Mutations in a nanobody designed against MlaB

The target was the MlaB component of the ABC-type transporter Mla from Acidobacteriaceae.

Target sequence: MLKIERSSDGNVTTLHLIGRLQEEHIPELIREIEKSGSVIQISMAEVDLVDLAGIRFLARCRSEGIPLLNSSQYITEWIDKELL

Starting nanobody, numbered sequentially along the chain: QVQLVESGGGLVQAGASLRLSCAASGSTRFLAYYNAGWYRQAPGKQRELVAAIDGLSGSINYADSVKGRFTISRDRAKNMVYLQMNSLKPEDTAVYYCNFNLDPDDPDDDSWGQGTQVTVSS

Folding the sequences together gives this model.
């Protein structure tokens, strides 16, 4: 189960991912990214699990200039491996 | 909002080939994650699926009537989708529409082109 919470400081919108990011959640996350007309970043602070599809999508987000905040070392290393 | 422009339609003889192209553009950075497909509608008939590519898995599905004759492909970097149509039959006569969607059950995500006419004469 994934929950997406949105917060904004007026310039940057942060999407807070809570729980498990899996393949079935990717369309919803794309919708949330695309709602904003502002600069978007993604917080991973409360993410428990990411499957392979989620990792590949996060890698794409980073390549599109969307910062990933508070990623664990394990998730960060996995994303880096999938880019290579 | 995704914008789609189809091209490549025309009038051909039975047995000929045509290649349809669809150029997708829009504000989204994630067009490559959209499902992409070709549909067709003949006069007096409902719009029917011809071929589709799943946005996440890349799995391809064809209507039985076109298997072995039509090939769908896409260029994810250029946001292009193609339909190579070989061995065309009069029954393939229709307006062909390009479609992009994130979720087939949510019509707010659906984007359709204006259509391109394909006419196959005997």
């Amino acid at each position: 189960m994934l929950k997406i919470e949105r917060s904004s400081d007026g310039n940057v919108t942060t999407l807070h991912l809570i729980g498990r990011l899996q393949e079935e959640h990717i369309p919803e996350l794309i919708r949330e990214i695309e709602k904003s007309g502002s600069v978007i970043q993604i917080s991973m602070a409360e993410v428990d699990l990411v499957d392979l599809a989620g990792i590949r999508f996060l890698a794409r987000c980073r390549s599109e200039g969307i910062p990933l905040l508070n990623s664990s070392q394990y998730i960060t290393e996995w994303i880096d491996k999938e880019l290579l | 909002q995704v914008q789609l422009v189809e091209s490549g339609g025309g009038l051909v003889q039975a047995g000929a080939s045509l290649r349809l192209s669809c150029a997708a553009s829009g504000s989204t950075r994630f067009l490559a994650y959209y499902n992409a497909g070709w549909y067709r509608q003949a006069p007096g008939k409902q719009r029917e699926l011809v071929a589709a590519i799943d946005g996440l898995s890349g799995s391809i599905n064809y209507a039985d009537s076109v298997k072995g004759r039509f090939t769908i492909s896409r260029d994810r970097a250029k946001n292009m989708v193609y339909l190579q149509m070989n061995s065309l039959k009069p029954e393939d006569t229709a307006v062909y529409y390009c479609n992009f969607n994130l979720d087939p059950d949510d019509p707010d995500d659906d984007s359709w082109g204006q259509g391109t006419q394909v006419t196959v004469s005997s």

All structures and binding outcomes described here were computed, and none was measured.

The first variant carried F30I, in CDR1. The binder's Phe30 had nestled among target residues Ile30, Ile33, Phe57, Arg60, Cys61 and Ile66. One would expect this variant to bind far more weakly than the parent sequence, meaning the best design so far, and it was dropped. No reliable placement on the target emerged. Isoleucine is hydrophobic too, but its smaller, branched shape probably could not replace a broad, flat ring.

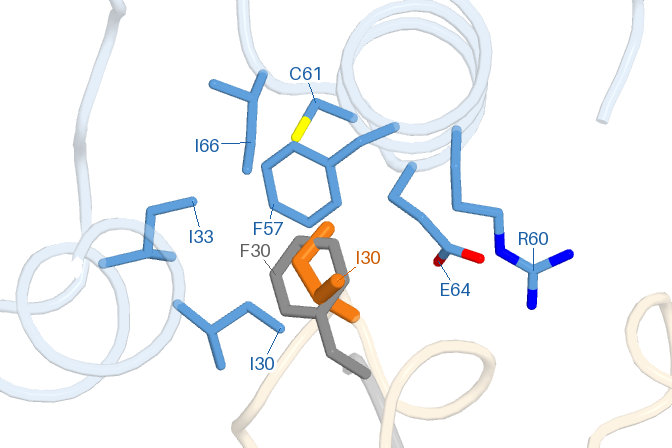
F30I, with the old side chain in gray, the new one in orange and target residues, including Ile30, Ile33 and Phe57, in blue. Each close-up shows one of several predicted models, with close polar atoms joined by dashes; the description keeps to bonds found in a majority of the models.

D109Y changed a CDR3 aspartate that had formed a salt bridge with target Arg31. The mutation seemed to leave predicted affinity higher, and this variant became the parent sequence. Tyr109 lay against Arg31, while binder Leu102 gained contact with target Pro27 and binder Tyr34 lost its hydrogen bond to target Glu34. Arginine offers a packing surface as well as a charge, which may have suited the ring.

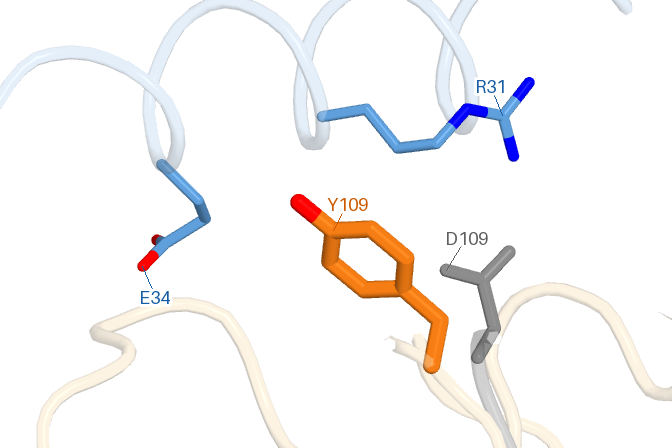
D109Y beside target Arg31 and Glu34.

L56F replaced a CDR2 leucine that had rested on target Glu23, Ile26 and Pro27. In its presence, modelled binding appeared greatly diminished, so the leucine stayed. Phe56 still touched Glu23 and Ile26 but exchanged Pro27 for target Ala53. Binder Phe30, Tyr33 and Leu102 lost contact with target Arg60, Ile26 and Pro27, respectively. Despite some new CDR3 contacts, the rigid ring may have nudged the binder out of its seat.

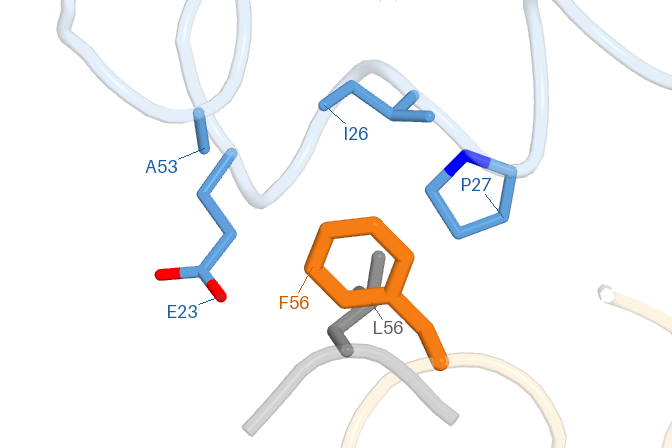
L56F with target Glu23, Ile26, Pro27 and Ala53.

R29A shortened a CDR1 arginine that had touched target Glu64 and Ile66 and made a backbone hydrogen bond to target Arg60. Predicted binding remained comparable, and the parent sequence was retained. Ala29 lost Ile66 but preserved the hydrogen bond and the Glu64 contact. A backbone interaction can survive a change of side chain, which probably explained why the long arginine was dispensable here.

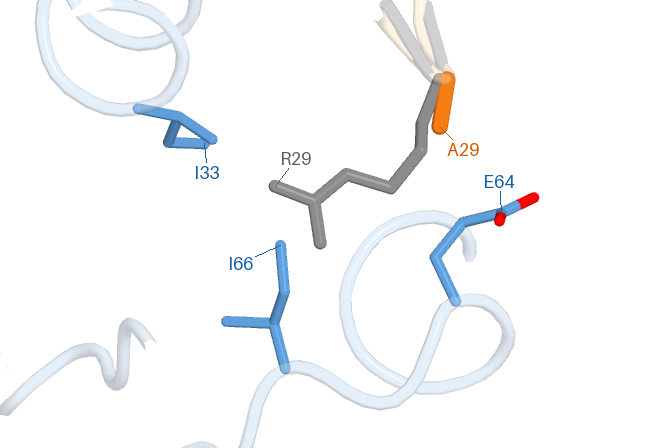
R29A near target Ile33, Glu64 and Ile66.

L102S put a small polar residue in place of a CDR3 leucine that had leaned on target Pro27 and Ile30. It was predicted to be highly detrimental to binding and was discarded. Ser102 only grazed target Pro27 and Arg31, and hydrogen bonds gained by binder Arg29 and Tyr34 did not compensate. The likely cost was leaving a hydrophobic part of the target helix uncovered.

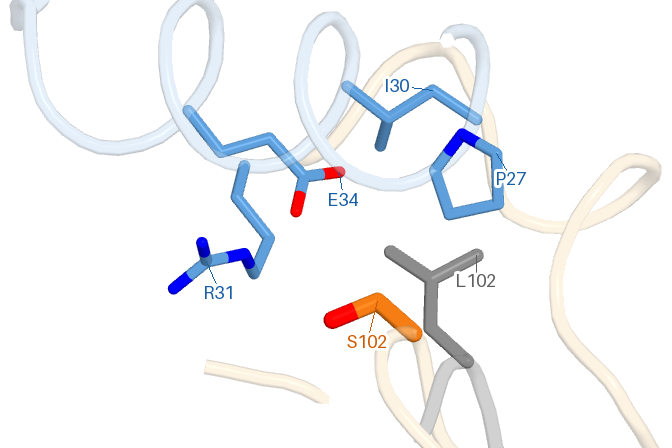
L102S facing target Pro27, Ile30, Arg31 and Glu34.

Next came Y33R, at a CDR1 tyrosine that had covered target Ile26, Ile30 and Phe57. It hurt predicted binding badly, and the parent sequence stood. The complex was too uncertain for new contacts to be read. A plausible explanation was that these nonpolar target residues suited an aromatic ring and offered nothing to offset the cost of burying a charge.

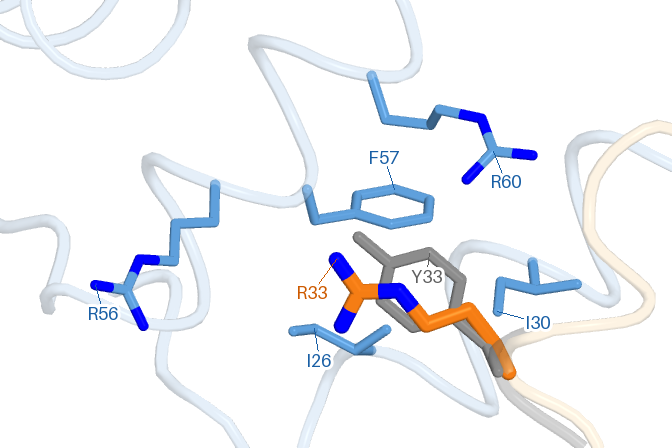
Y33R with target Ile26, Ile30, Phe57 and Arg60.

F30M exchanged the binder ring lying against target Ile30, Ile33, Phe57, Arg60 and Cys61 for a flexible chain. One would expect this variant to bind much more weakly than the parent sequence, which was kept. Met30 held on to Ile30, Ile33 and Phe57 but left Arg60 and Cys61, instead touching target Glu34 and making a backbone hydrogen bond to it. Binder Arg29 lost its bond to Arg60, suggesting that the ring had helped position the surrounding loop.

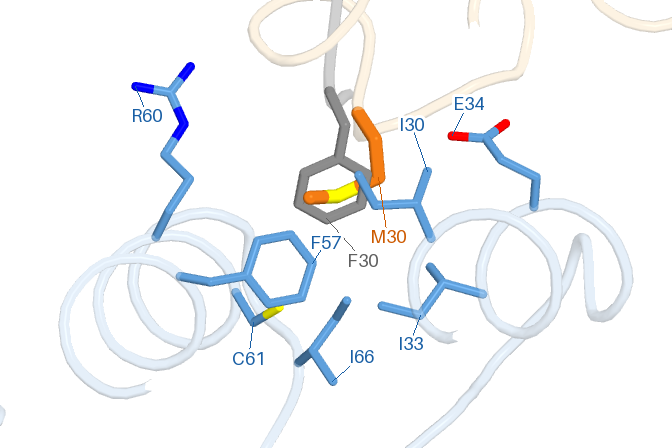
F30M among target Ile30, Ile33, Glu34, Phe57 and Cys61.

The next variant combined R29F, Y33L and L102M. On the target, binder Arg29 had engaged Arg60, Glu64 and Ile66, Tyr33 had covered Ile26, Ile30 and Phe57, and Leu102 had met Pro27 and Ile30. Together the mutations seemed to leave computed affinity far lower, and none was carried forward. Phe29 touched only Glu64, Leu33 touched Phe57 and Arg60 but neither isoleucine, and Met102 kept leucine's partners. The losses in CDR1 were plausible causes, although the individual effects could not be separated.

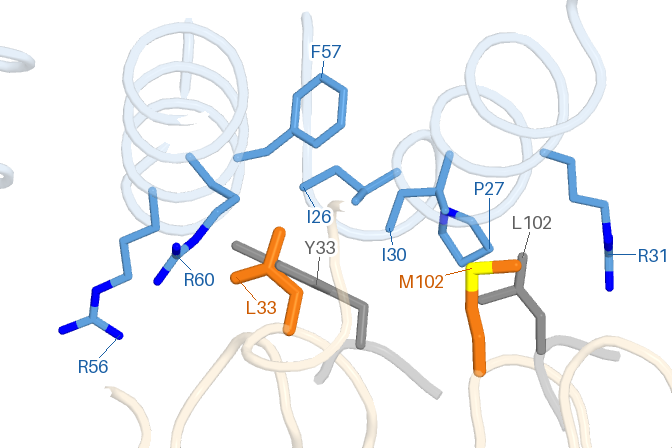
Y33L and L102M with target Ile26, Pro27, Ile30, Phe57 and Arg60.

A32D placed an acid in CDR1, where alanine had only brushed target Arg60. With this mutation, modelled binding appeared enhanced, and the variant became the parent sequence, carrying D109Y with it. Asp32 formed a salt bridge with Arg60, and no other contacts changed. The gain most likely came from reaching a nearby opposite charge without disturbing the existing packing.

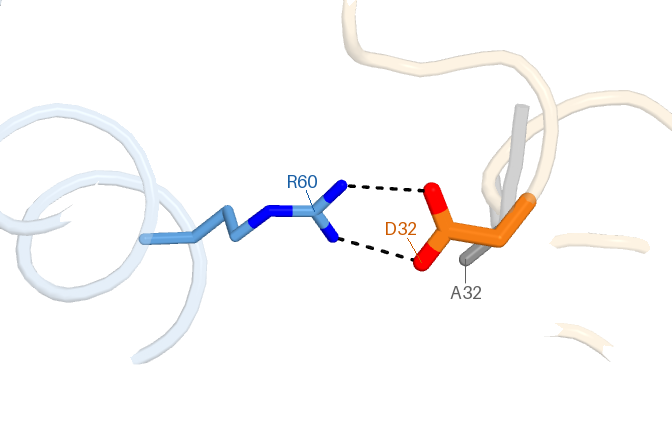
A32D beside target Arg60.

L56R, S57K and Y109R were then introduced together. Binder Leu56 had touched target Glu23, Ile26 and Pro27, its CDR2 neighbour Ser57 had no stable partner, and Tyr109 had lain against target Arg31. Predicted binding improved, and all three entered the parent sequence. Binder Arg109 formed a salt bridge with target Glu28 while still lying against Arg31, and Lys57 made no lasting contact. Target Glu34 exchanged a hydrogen bond with binder Thr28 for a salt bridge with binder Arg29. The new charge pairs may have outweighed the repulsion expected from Arg109 near Arg31 and from binder Arg56 near target Arg60, but no single mutation could be credited.

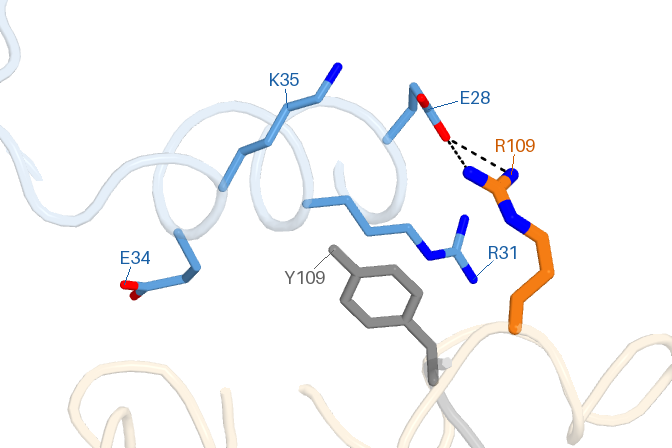
Y109R with target Glu28, Arg31, Glu34 and Lys35.

L102F enlarged the CDR3 leucine, which by then touched target Pro27, Ile30 and Arg31. Relative to the parent sequence, it was predicted to be strongly detrimental and was set aside. Phe102 reached only Ile30, and the salt bridge between binder Arg109 and target Glu28 disappeared. The ring probably fitted this spot poorly and displaced the loop, so a larger hydrophobic side chain gave less contact.

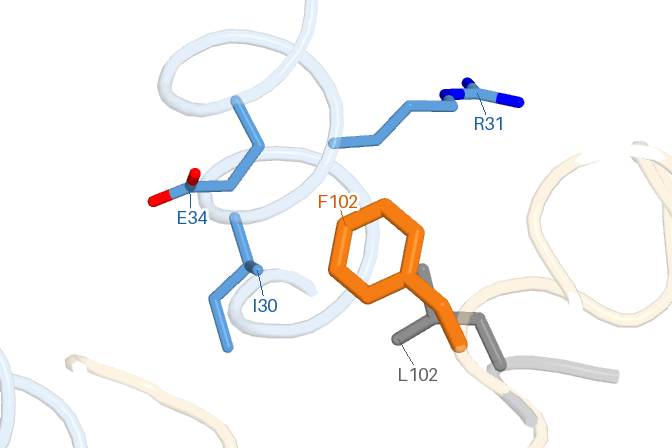
L102F near target Ile30, Arg31 and Glu34, with the old binder laid onto the new pose.

Then came F30L, where the binder's ring had contacted target Ile30, Ile33, Phe57, Arg60, Cys61, Glu64 and Ile66. It hurt predicted binding, plainly though not drastically, and was not adopted. Leu30 retained much of that packing but missed Cys61, Glu64 and Ile66, while binder Arg29 lost its salt bridge to target Glu34. Leucine apparently supplied suitable chemistry with too little reach.

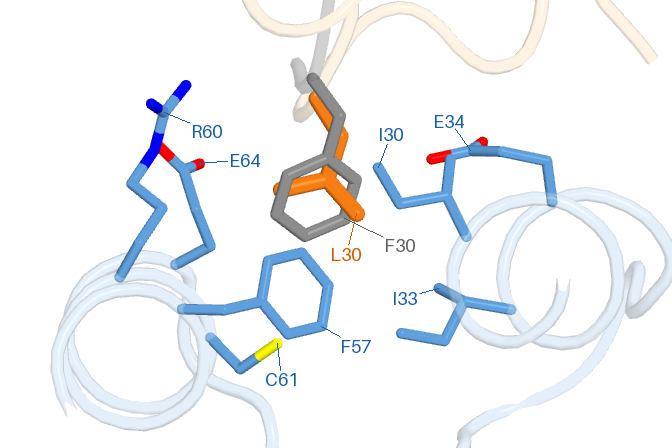
F30L among target Ile30, Ile33, Phe57, Arg60, Cys61 and Glu64.

Y34G removed a CDR1 side chain that had rested on target Ile30. One would expect this variant to bind far more weakly than the parent sequence, so the tyrosine stayed. Gly34 made no persistent contact, and binder Arg29, Phe30 and Leu102 each lost some packing, although binder Asp103 gained a salt bridge with target Arg31. The tyrosine may have braced its neighbours, whereas glycine would have left a gap and a more flexible backbone.

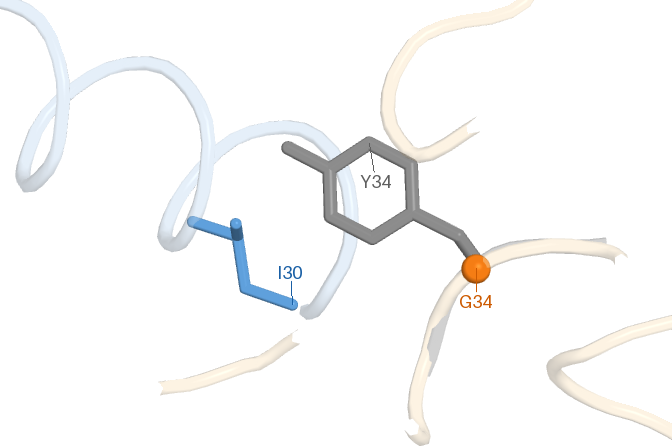
Y34G beside target Ile30.

F30E put an acid where the binder's ring had sat, between target Ile30 and Ile33 on one helix and Phe57, Arg60 and Cys61 on another. The mutation seemed to leave predicted affinity far lower and was rejected. No trustworthy bound arrangement was found. Even with Arg60 nearby, stripping water from a carboxylate in this largely nonpolar site was probably too costly.

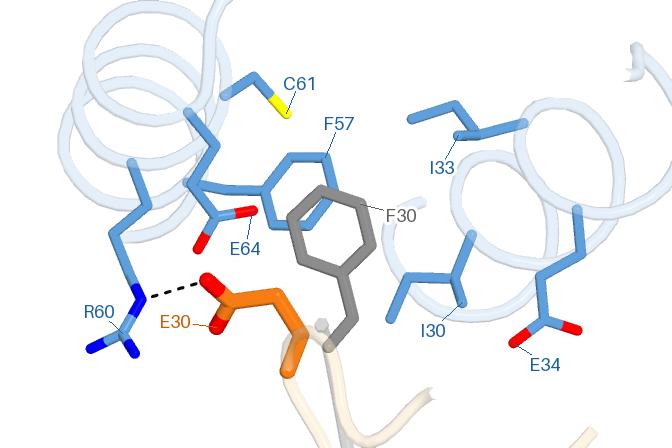
F30E among target Ile30, Ile33, Phe57, Arg60 and Cys61.

Another variant joined Y33I, R56E and R109F. Binder Tyr33 had covered target Ile26, Ile30 and Phe57, binder Arg56 had sat near target Arg60, and binder Arg109 had engaged target Glu28 and Arg31. With these mutations, computed binding appeared sharply diminished, and the parent sequence stood. Binder Ile33 missed Ile26, Glu56 lay near the similarly charged target Glu23, and Phe109 touched target Arg31 and Glu34 but could form no salt bridge with Glu28. Any of these changes could have contributed.

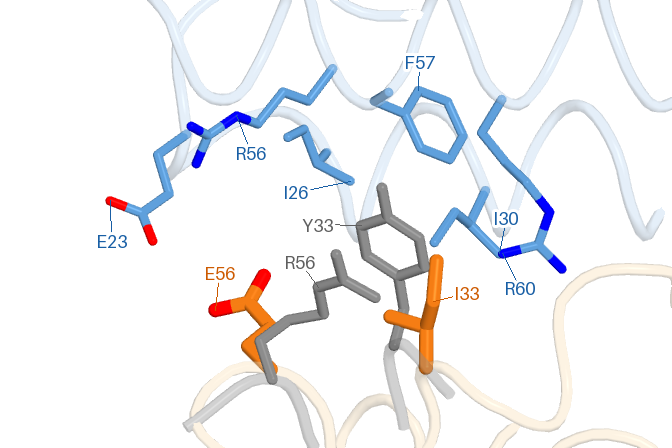
Y33I and R56E with target Glu23, Ile26, Ile30, Phe57 and Arg60.

L102R brought a positive charge to the binder position that had covered target Pro27, Ile30 and Arg31. Predicted binding deteriorated severely, and leucine was retained. Arg102 formed a salt bridge with target Glu34 but sat close to the positive Arg31, and binder Arg29 lost its own bridge to Glu34. The variant apparently gave up hydrophobic packing merely to exchange one charge pair for another.

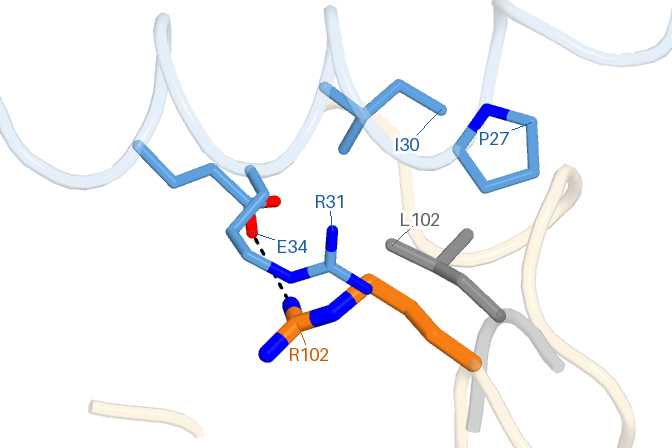
L102R facing target Pro27, Ile30, Arg31 and Glu34.

D110E lengthened a CDR3 aspartate that had formed a salt bridge with target Arg31. Though chemically conservative, it was predicted to be very detrimental to binding and was not kept. Glu110 had no stable target partner, binder Arg29 lost its bridge to target Glu34, and binder Tyr34 left target Ile30 to hydrogen-bond with Glu34. The extra methylene may have misplaced the carboxylate, but the contacts did not explain why the effects spread so far.

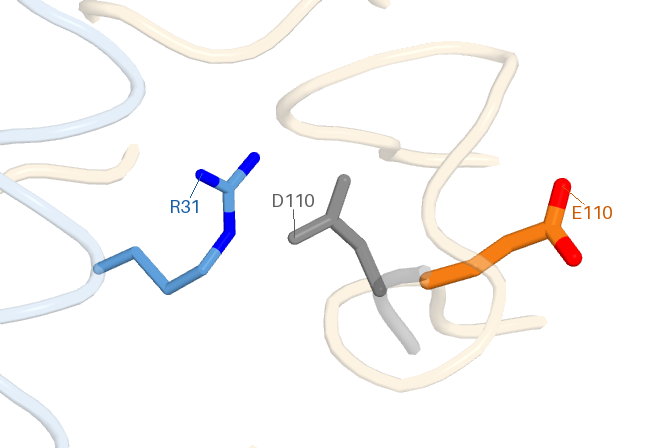
D110E beside target Arg31.

The best design overall was therefore the parent sequence carrying A32D, L56R, S57K and D109R relative to the start. It was predicted to bind far better than the starting nanobody, and its interface was modelled with confidence.

Final sequence: QVQLVESGGGLVQAGASLRLSCAASGSTRFLDYYNAGWYRQAPGKQRELVAAIDGRKGSINYADSVKGRFTISRDRAKNMVYLQMNSLKPEDTAVYYCNFNLDPDDPDRDSWGQGTQVTVSS

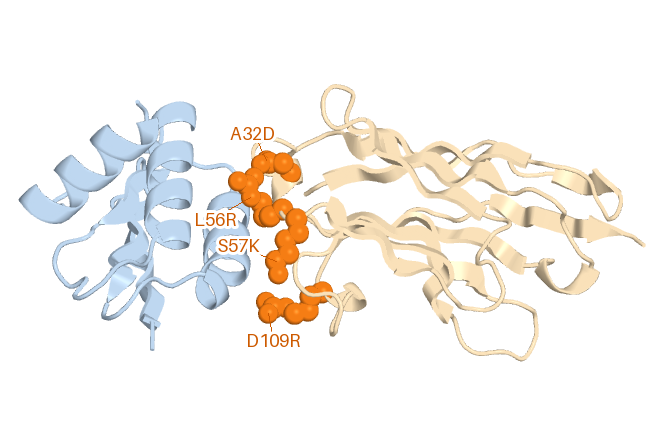
The whole final complex, with the target in pale blue, the binder in pale orange and the side chains that differ from the start as orange spheres.

The predictions favored a binder that covered the target's hydrophobic helical surface, around Ile26, Pro27, Ile30, Ile33 and Phe57, with closely fitting side chains. Binder position 30 called for phenylalanine, with leucine the least damaging substitute tried. Position 102 called for leucine over serine, phenylalanine or arginine, while methionine was never tested alone. Tyrosine was favored at 33 and 34, although only arginine and glycine, respectively, were tried there in isolation.

Around that core, the predictions favored acids within reach of the target's arginines, with binder Asp32 facing Arg60 and binder Asp110 facing Arg31. At binder position 109, tyrosine lying against Arg31 did better than aspartate, and arginine reaching target Glu28 was favored as part of a set with binder Arg56 and Lys57. Binder position 29 tolerated alanine, but that was before its arginine paired with target Glu34. The changes to avoid were shrinking the core side chains or giving them a charge, placing phenylalanine at 56 or 102, and lengthening Asp110. A new salt bridge was most clearly useful when it left the hydrophobic packing intact.